# Mutating a minibinder against a Flavobacterium DUF3598 protein

The target is a DUF3598 domain-containing protein from Flavobacterium.

Target sequence: MLGNWKGYYRFDNERIQKVIGYNETEFEIVIDKFDGKEFFGKVNDDEKTGGMKDTGEIIGRLENNEVYFKKIMPRNCSIALNGERVYSEKKHPTLYYSGRLSDEGKKIEGKWRFKRQLGFIFYIIPIIYNPGNGTWRMELK

Starting binder: GFSEEEVEEKAYAILTAAEKKARAEGGMPDFEFLLMALEVIKDRVREAGTDEKVEQFAKDLLQ

Backbone model:
Amino acid sequence: MLGNWKGYYRFDNERIQKVIGYNETEFEIVIDKFDGKEFFGKVNDDEKTGGMKDTGEIIGRLENNEVYFKKIMPRNCSIALNGERVYSEKKHPTLYYSGRLSDEGKKIEGKWRFKRQLGFIFYIIPIIYNPGNGTWRMELK
Amino acid sequence: GFSEEEVEEKAYAILTAAEKKARAEGGMPDFEFLLMALEVIKDRVREAGTDEKVEQFAKDLLQ
Repeated sequence: MLGNWKGYYRFDNERIQKVIGYNETEFEIVIDKFDGKEFFGKVNDDEKTGGMKDTGEIIGRLENNEVYFKKIMPRNCSIALNGERVYSEKKHPTLYYSGRLSDEGKKIEGKWRFKRQLGFIFYIIPIIYNPGNGTWRMELK
Repeated sequence: GFSEEEVEEKAYAILTAAEKKARAEGGMPDFEFLLMALEVIKDRVREAGTDEKVEQFAKDLLQ
């Protein structure tokens, strides 16, 4: 797991992906701690491909070529109706990534998601919704 | 009544104003929440059936 990874993600929902205006969003992950089971690092999206501007934290585990990690951003970032990212100091929901290691430990691909959330339309109508989910992959540089 | 295209256009305009208001008030509506809100607004536009009633709905929503 140790090293520098170049990756790509996109939303399954084509409406969101279309408004963002790119086929995929690029990111880089640096894993600087790995004990054979747990790994830790930092993530930076590429703003030029529609990504978030802040540096996030990576906390994950590897088990039987299966990779799971949380992506924790320092502040809330939502995608506006026009595709722009809007920031606030409020808590950002945790992103959950899962995937499978391949190519002699040099490639990983899989799915990412938020957990479902409760919201209120017009402060009255309760809904349960998924803020987002999609696919991702990354390669060891 | 409105065509589905007119419903979409009117509902999107209302949603755009509602998003702007929500963010000005400190809300952080995400895109998926906004898509669900769009469908609710479309239903209200269909029920309204006239420009006058749509305008009143929008005023009530955005006050």

Every structure and binding outcome here is computed, and none has been measured.

## 1. G27N

Would you expect G27N to push the binder's affinity up or down?

Result: Neither direction, the prediction suggests.

In the binder's loop, G27 only grazes the target's K90. Asparagine brushes K90 and Y123, while the binder's E32 loses touch with the target's N130. The new amide seems too peripheral to matter. The parent, meaning the best design so far, remains the starting binder.

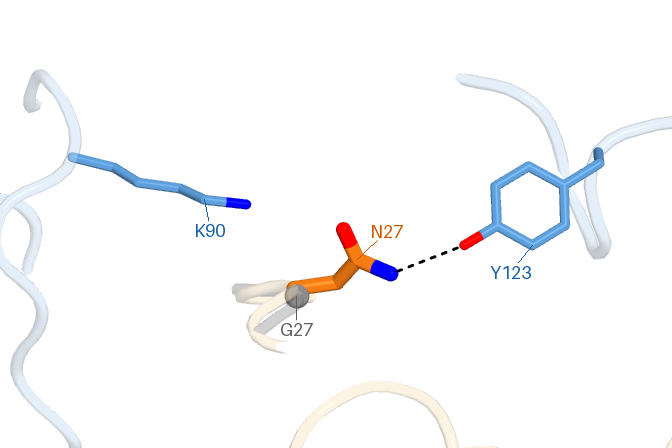
G27N near the target's K90 and Y123, with the old side chain in gray, the new one in orange and target residues in blue. Here and below, any dashes link polar atoms that lie close in one sampled model; the text goes by what most predictions agree on, which may be fewer bonds.

## 2. Y12W

Is Y12W likely to harm binding?

Result: No, it is predicted to be about neutral.

Y12, in the binder's first helix, rests against the target's L81. Tryptophan could plausibly cover a leucine too, but the mutant's pose is uncertain, so contacts cannot explain the tie. Y12 stays.

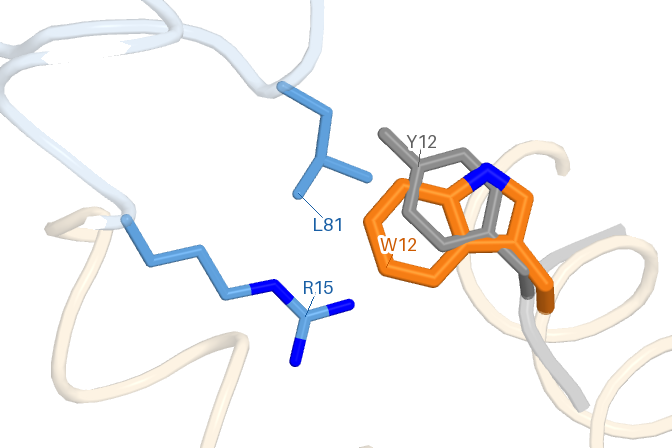
Y12W with the target's R15 and L81.

## 3. L15Q

How would L15Q change the interaction with the target?

Result: It is predicted to weaken it.

The binder's L15, also in the first helix, meets the same target residue, L81. The mutant cannot be placed reliably, but a polar amide is probably a poor substitute in a leucine-to-leucine contact. The parent keeps L15.

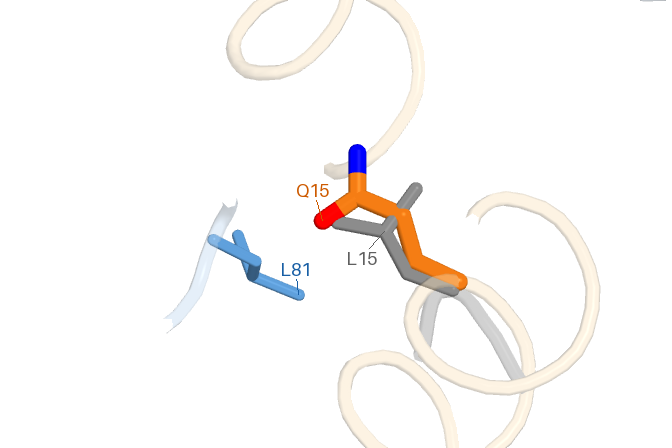
L15Q laid onto the parent's pose, beside the target's L81.

## 4. R23Y/M28H

Does the R23Y/M28H mutant enhance binding?

Result: No, predicted binding is reduced.

R23, in the binder's first helix, hydrogen-bonds to the target's S78 and lies against A80 and V86. The binder's loop residue M28 spreads across the target's N76, V86, Y87 and S88. Both flexible side chains become rings, and no dependable pose emerges. This mutant alone cannot apportion the blame, and both mutations are dropped.

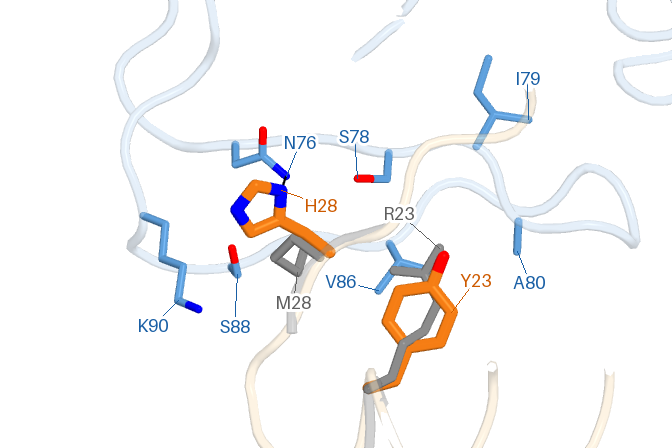
R23Y/M28H with the target's N76, S78, I79, A80, V86, S88 and K90.

## 5. L61M

How does L61M stack up against the parent on binding?

Result: Roughly level in the prediction.

Leucine or methionine, this position in the binder's third helix touches the target's F122, and either offers a suitably greasy surface. Elsewhere, the binder's E25 gains a hydrogen bond to the target's Y123, while the binder's V40 slips off F122. The changes may cancel, and L61 stays.

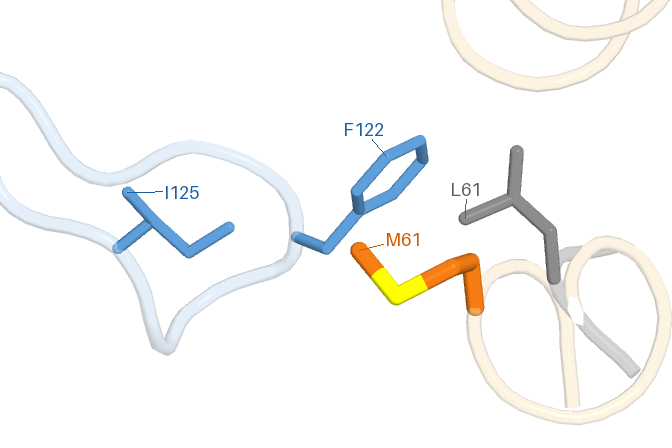
L61M with the target's F122 and I125.

## 6. L15Y

Is L15Y an upgrade over the parent for binding?

Result: No, it is a predicted downgrade.

Tyrosine replaces the first-helix leucine that meets the target's L81, leaving the pose in doubt. With glutamine also falling short, the position seems to prefer a compact, wholly nonpolar side chain. L15 is retained.

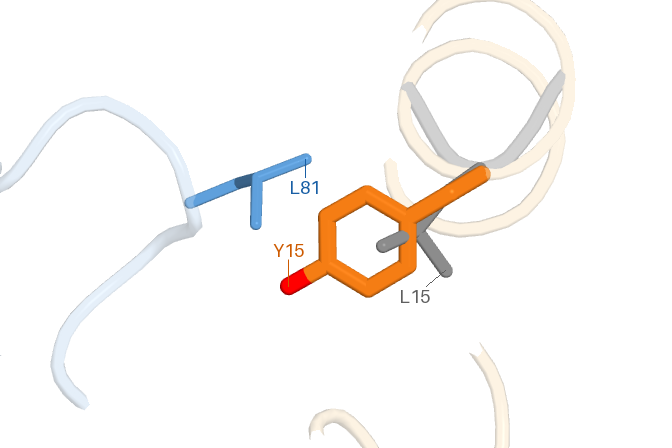
L15Y superimposed on the parent's pose, next to the target's L81.

## 7. L34F

What is your guess: does L34F raise or lower affinity?

Result: It lowers it, according to the model.

L34 reaches the target's L81 from the binder's second helix. Phenylalanine is hydrophobic too, so the likelier problem is fitting a broad, rigid ring into this cluster of leucines. There is no trustworthy pose to confirm that. The mutation is set aside.

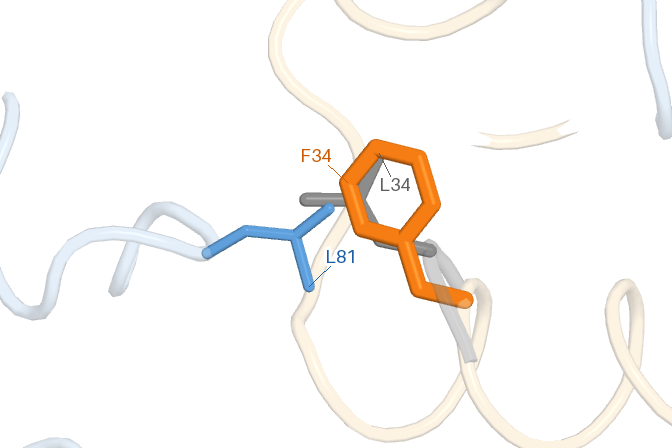
L34F beside the target's L81.

## 8. M36I

Is M36I likely to be harmful to binding?

Result: No, it is predicted to be beneficial.

M36, in the binder's second helix, contacts the target's I127. Isoleucine keeps that contact and adds I121 and Y129, and the binder's E25 picks up a hydrogen bond to the target's Y123. A branched, less flexible side chain may sit more snugly on these hydrophobic strands. This mutant becomes the parent.

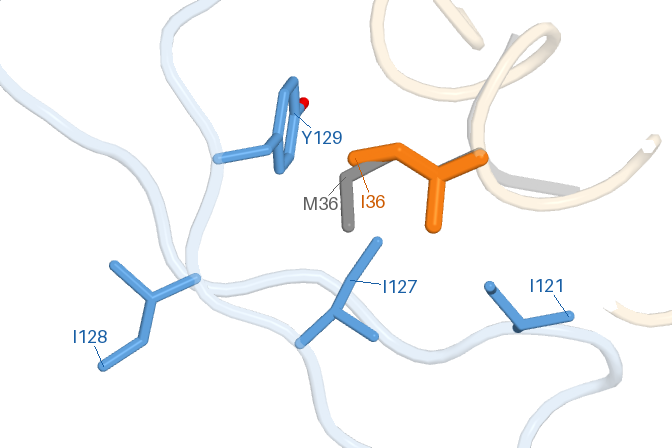
M36I with the target's I121, I127, I128 and Y129.

## 9. R23E

What would R23E do to the interaction?

Result: It would weaken it greatly, by the prediction.

Glutamate is shorter than arginine and opposite in charge. It probably cannot reproduce the way the binder's R23 lies along the target's A80 and V86 while donating a hydrogen bond to S78, though the mutant's pose is unresolved. R23 stays.

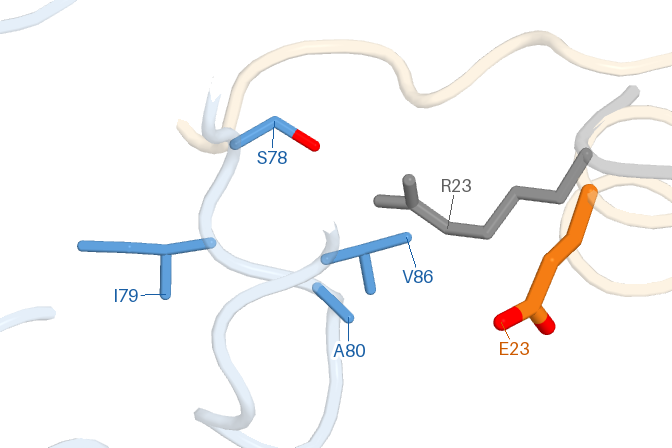
R23E laid onto the parent's pose, near the target's S78, I79, A80 and V86.

## 10. F33Q

Does F33Q improve binding to the target?

Result: No, predicted binding is essentially unaltered.

F33, in the binder's second helix, covers the target's G119, F120, I121, I127 and Y129. Glutamine still touches I127 and Y129, and forms hydrogen bonds to Y129 and the F120 backbone.

Its neighbors adjust: the binder's D30 and I36 lose the target's Y129, D30 meets S78, and the binder's A22 engages the target's Y123. The new polar contacts may make up for the lost ring, but with no net gain the parent keeps F33.

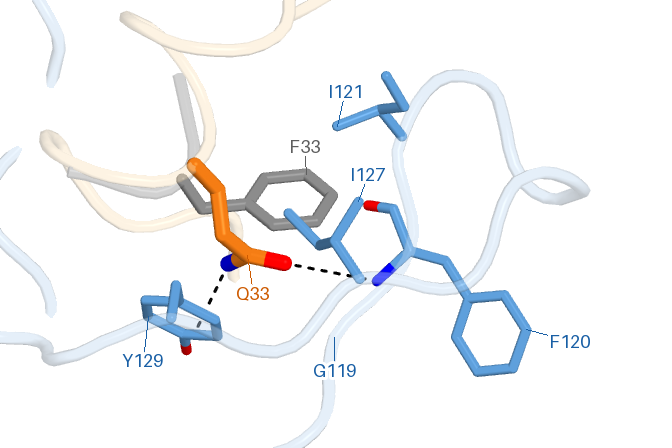
F33Q with the target's G119, F120, I121, I127 and Y129.

## 11. R23W

How does R23W compare with the parent on binding?

Result: Far behind it, as modelled.

Tryptophan offers plenty of nonpolar surface for the target's A80 and V86, yet the model finds no convincing placement. Its rigid rings presumably cannot follow the binder's arginine along that strand surface to S78. The mutation is discarded.

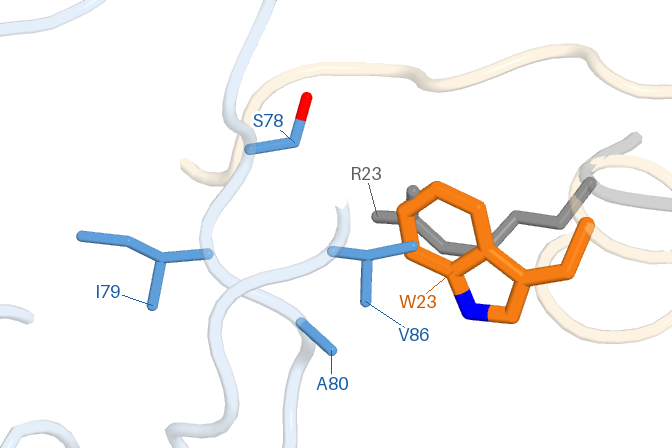
R23W with the target's S78, I79, A80 and V86.

## 12. L15Y

Is L15Y an upgrade now that the parent carries M36I?

Result: No, it is a large predicted downgrade.

Again the binder gives up the leucine facing the target's L81, and again the pose is unreliable. A loss in both backgrounds supports the idea that tyrosine is too bulky or too polar here. The parent is unchanged.

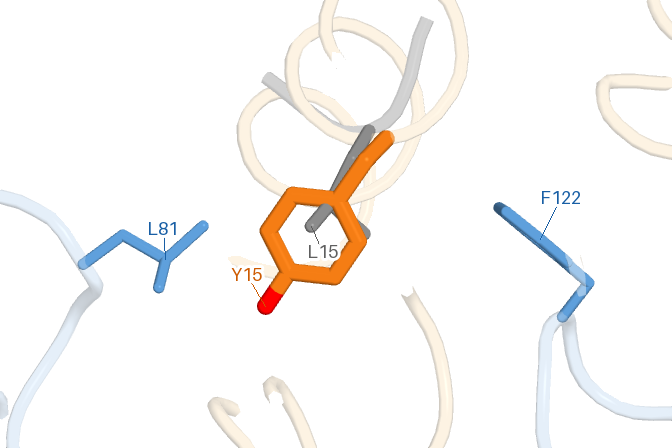
L15Y with the target's L81 and F122.

## 13. M28F/F31Y

Which way do you think M28F/F31Y moves affinity?

Result: Up, in the prediction.

In the binder's loop, F28 keeps methionine's contact with the target's N76, gives up V86, Y87 and S88, and reaches K90. In the second helix, Y31 touches the same target residues as F31 did (R15, I16, V19, I79 and L81) and preserves the backbone hydrogen bond to I79.

These contacts do not clearly explain the gain, and neither mutation can take the credit yet. Both go into the new parent.

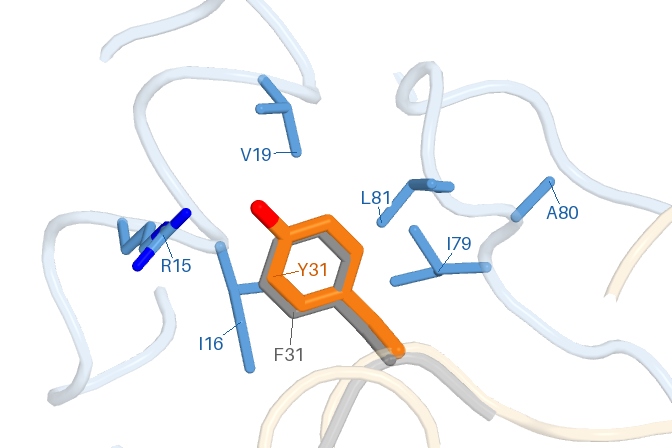
F31Y, from the double mutant, with the target's R15, I16, V19, I79, A80 and L81.

## 14. R23Y

Is R23Y on its own likely to hurt binding?

Result: Yes, the predicted harm is large.

The binder loses the arginine that bonds to the target's S78, and no reliable pose remains. R23Y could therefore account for the loss in mutant 4, although that had a different parent. Glutamate, tryptophan and tyrosine all fare badly, suggesting a need for arginine's combination of reach, flexibility and hydrogen-bond donors. R23 is kept.

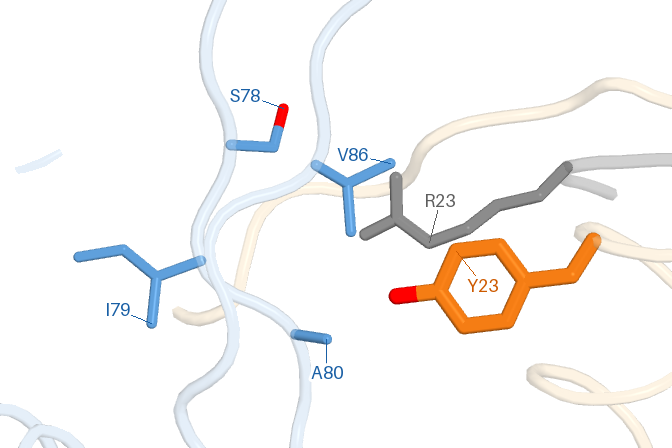
R23Y with the target's S78, I79, A80 and V86.

## 15. E32S

How would E32S affect the interaction with the target?

Result: It is expected to strengthen it.

E32, near the start of the binder's second helix, hydrogen-bonds to the target's N13 and touches Y129 and P131. Serine lets go of N13, stays against Y129 and P131, and bonds to the P131 backbone. A small hydroxyl may suit this target loop better than a long, charged side chain that is costly to strip of water. E32S joins the parent.

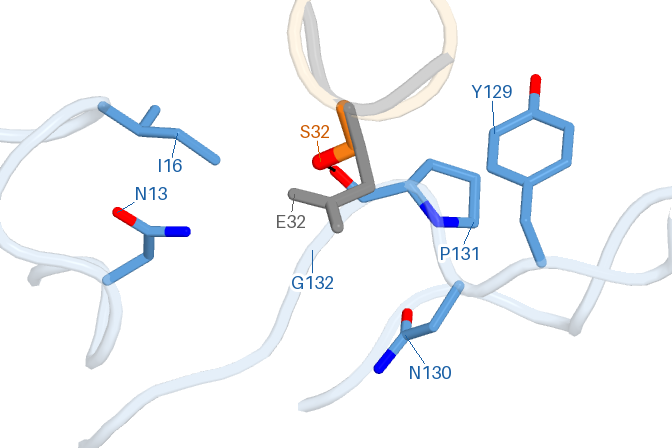
E32S with the target's N13, I16, Y129, N130, P131 and G132.

## 16. F28M

Does the F28M mutant enhance binding?

Result: No, computed binding is about the same.

Restoring methionine to the binder's loop keeps the contact with the target's N76 and trades K90 for S88. Either side chain seems adequate. That points to F31Y as the likelier source of the gain in mutant 13, with the caveat that E32S is now present. F28 stays.

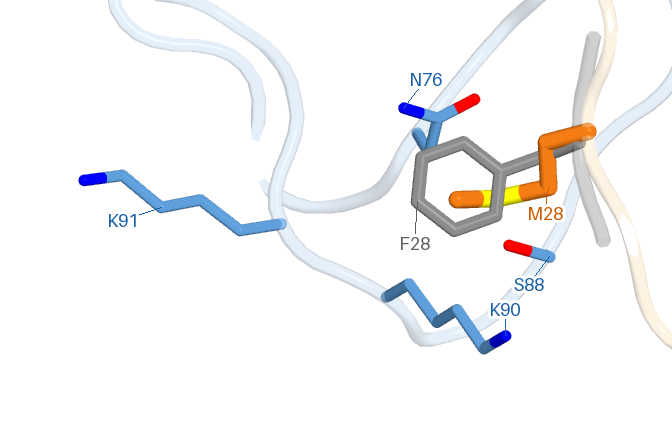
F28M with the target's N76, S88, K90 and K91.

## 17. Y31I

How does Y31I stack up against the parent?

Result: Ahead of it on predicted binding.

Isoleucine at this second-helix position keeps the target's I16, V19, I79 and L81, along with the backbone hydrogen bond to I79, but no longer touches R15. The target's R15 now forms a salt bridge with the binder's E39. The binder's S32 also gains a hydrogen bond to the target's N130 backbone, and the binder's L34 reaches the target's A80.

The aliphatic pocket evidently does not need a ring, and the smaller side chain may let its neighbors settle closer. Y31I is carried forward.

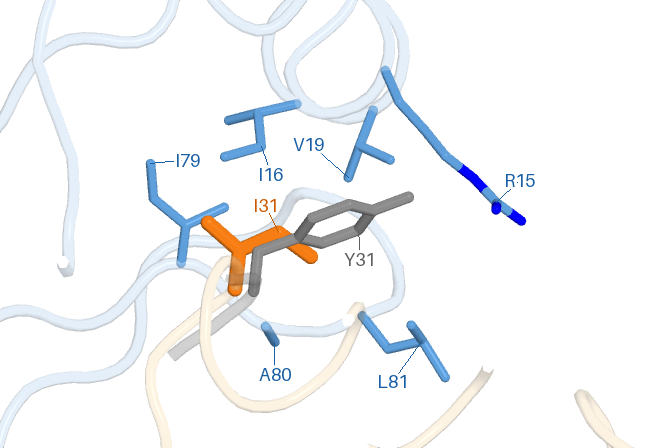
Y31I with the target's R15, I16, V19, I79, A80 and L81.

## The best design

The best design differs from the start by M28F/F31I/E32S/M36I. Its predicted binding is far better, and its interface is modelled with confidence.

Final binder: GFSEEEVEEKAYAILTAAEKKARAEGGFPDISFLLIALEVIKDRVREAGTDEKVEQFAKDLLQ

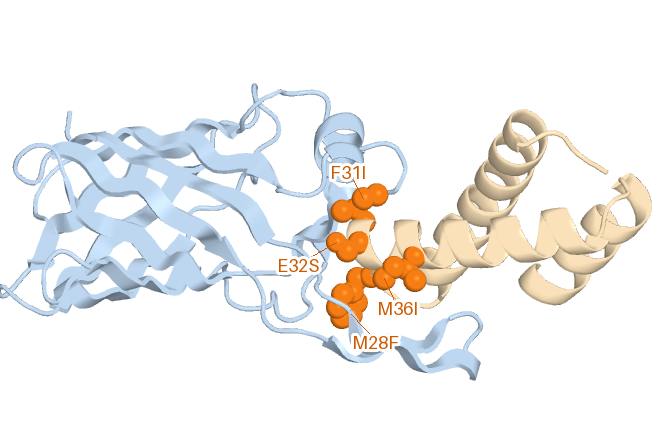
The final complex, with the target in pale blue, the binder in pale orange and the side chains that differ from the start as orange spheres.

## What this target wants

The predictions favor a binder that surrounds the target's L81 with aliphatic side chains. Leucine works at binder positions 15 and 34, with Y12 alongside. Isoleucine is the best residue tried at binder position 31, where it fits among the target's I16, V19, I79 and L81 and pairs its backbone with I79.

Another hydrophobic patch, around the target's I121, F122, I127 and Y129, takes the binder's F33, I36, V40, I41 and L61. Isoleucine is favored over methionine at 36, while glutamine can stand in at 33 by hydrogen bonding.

Among the polar contacts, the predictions favor arginine at binder position 23 for the target's S78, and a small serine at 32 for the backbone of N130 and P131. The binder's E8 and E39 form salt bridges with the target's R15. The binder's K42 puts a like charge near that arginine, a possible cost that is untested.

Binder positions 27, 28 and 61 look more forgiving, accepting asparagine at 27 and methionine at the other two. The changes to avoid, on these predictions, are glutamine or tyrosine at 15, phenylalanine at 34 and, above all, an acid or an aromatic ring in place of R23.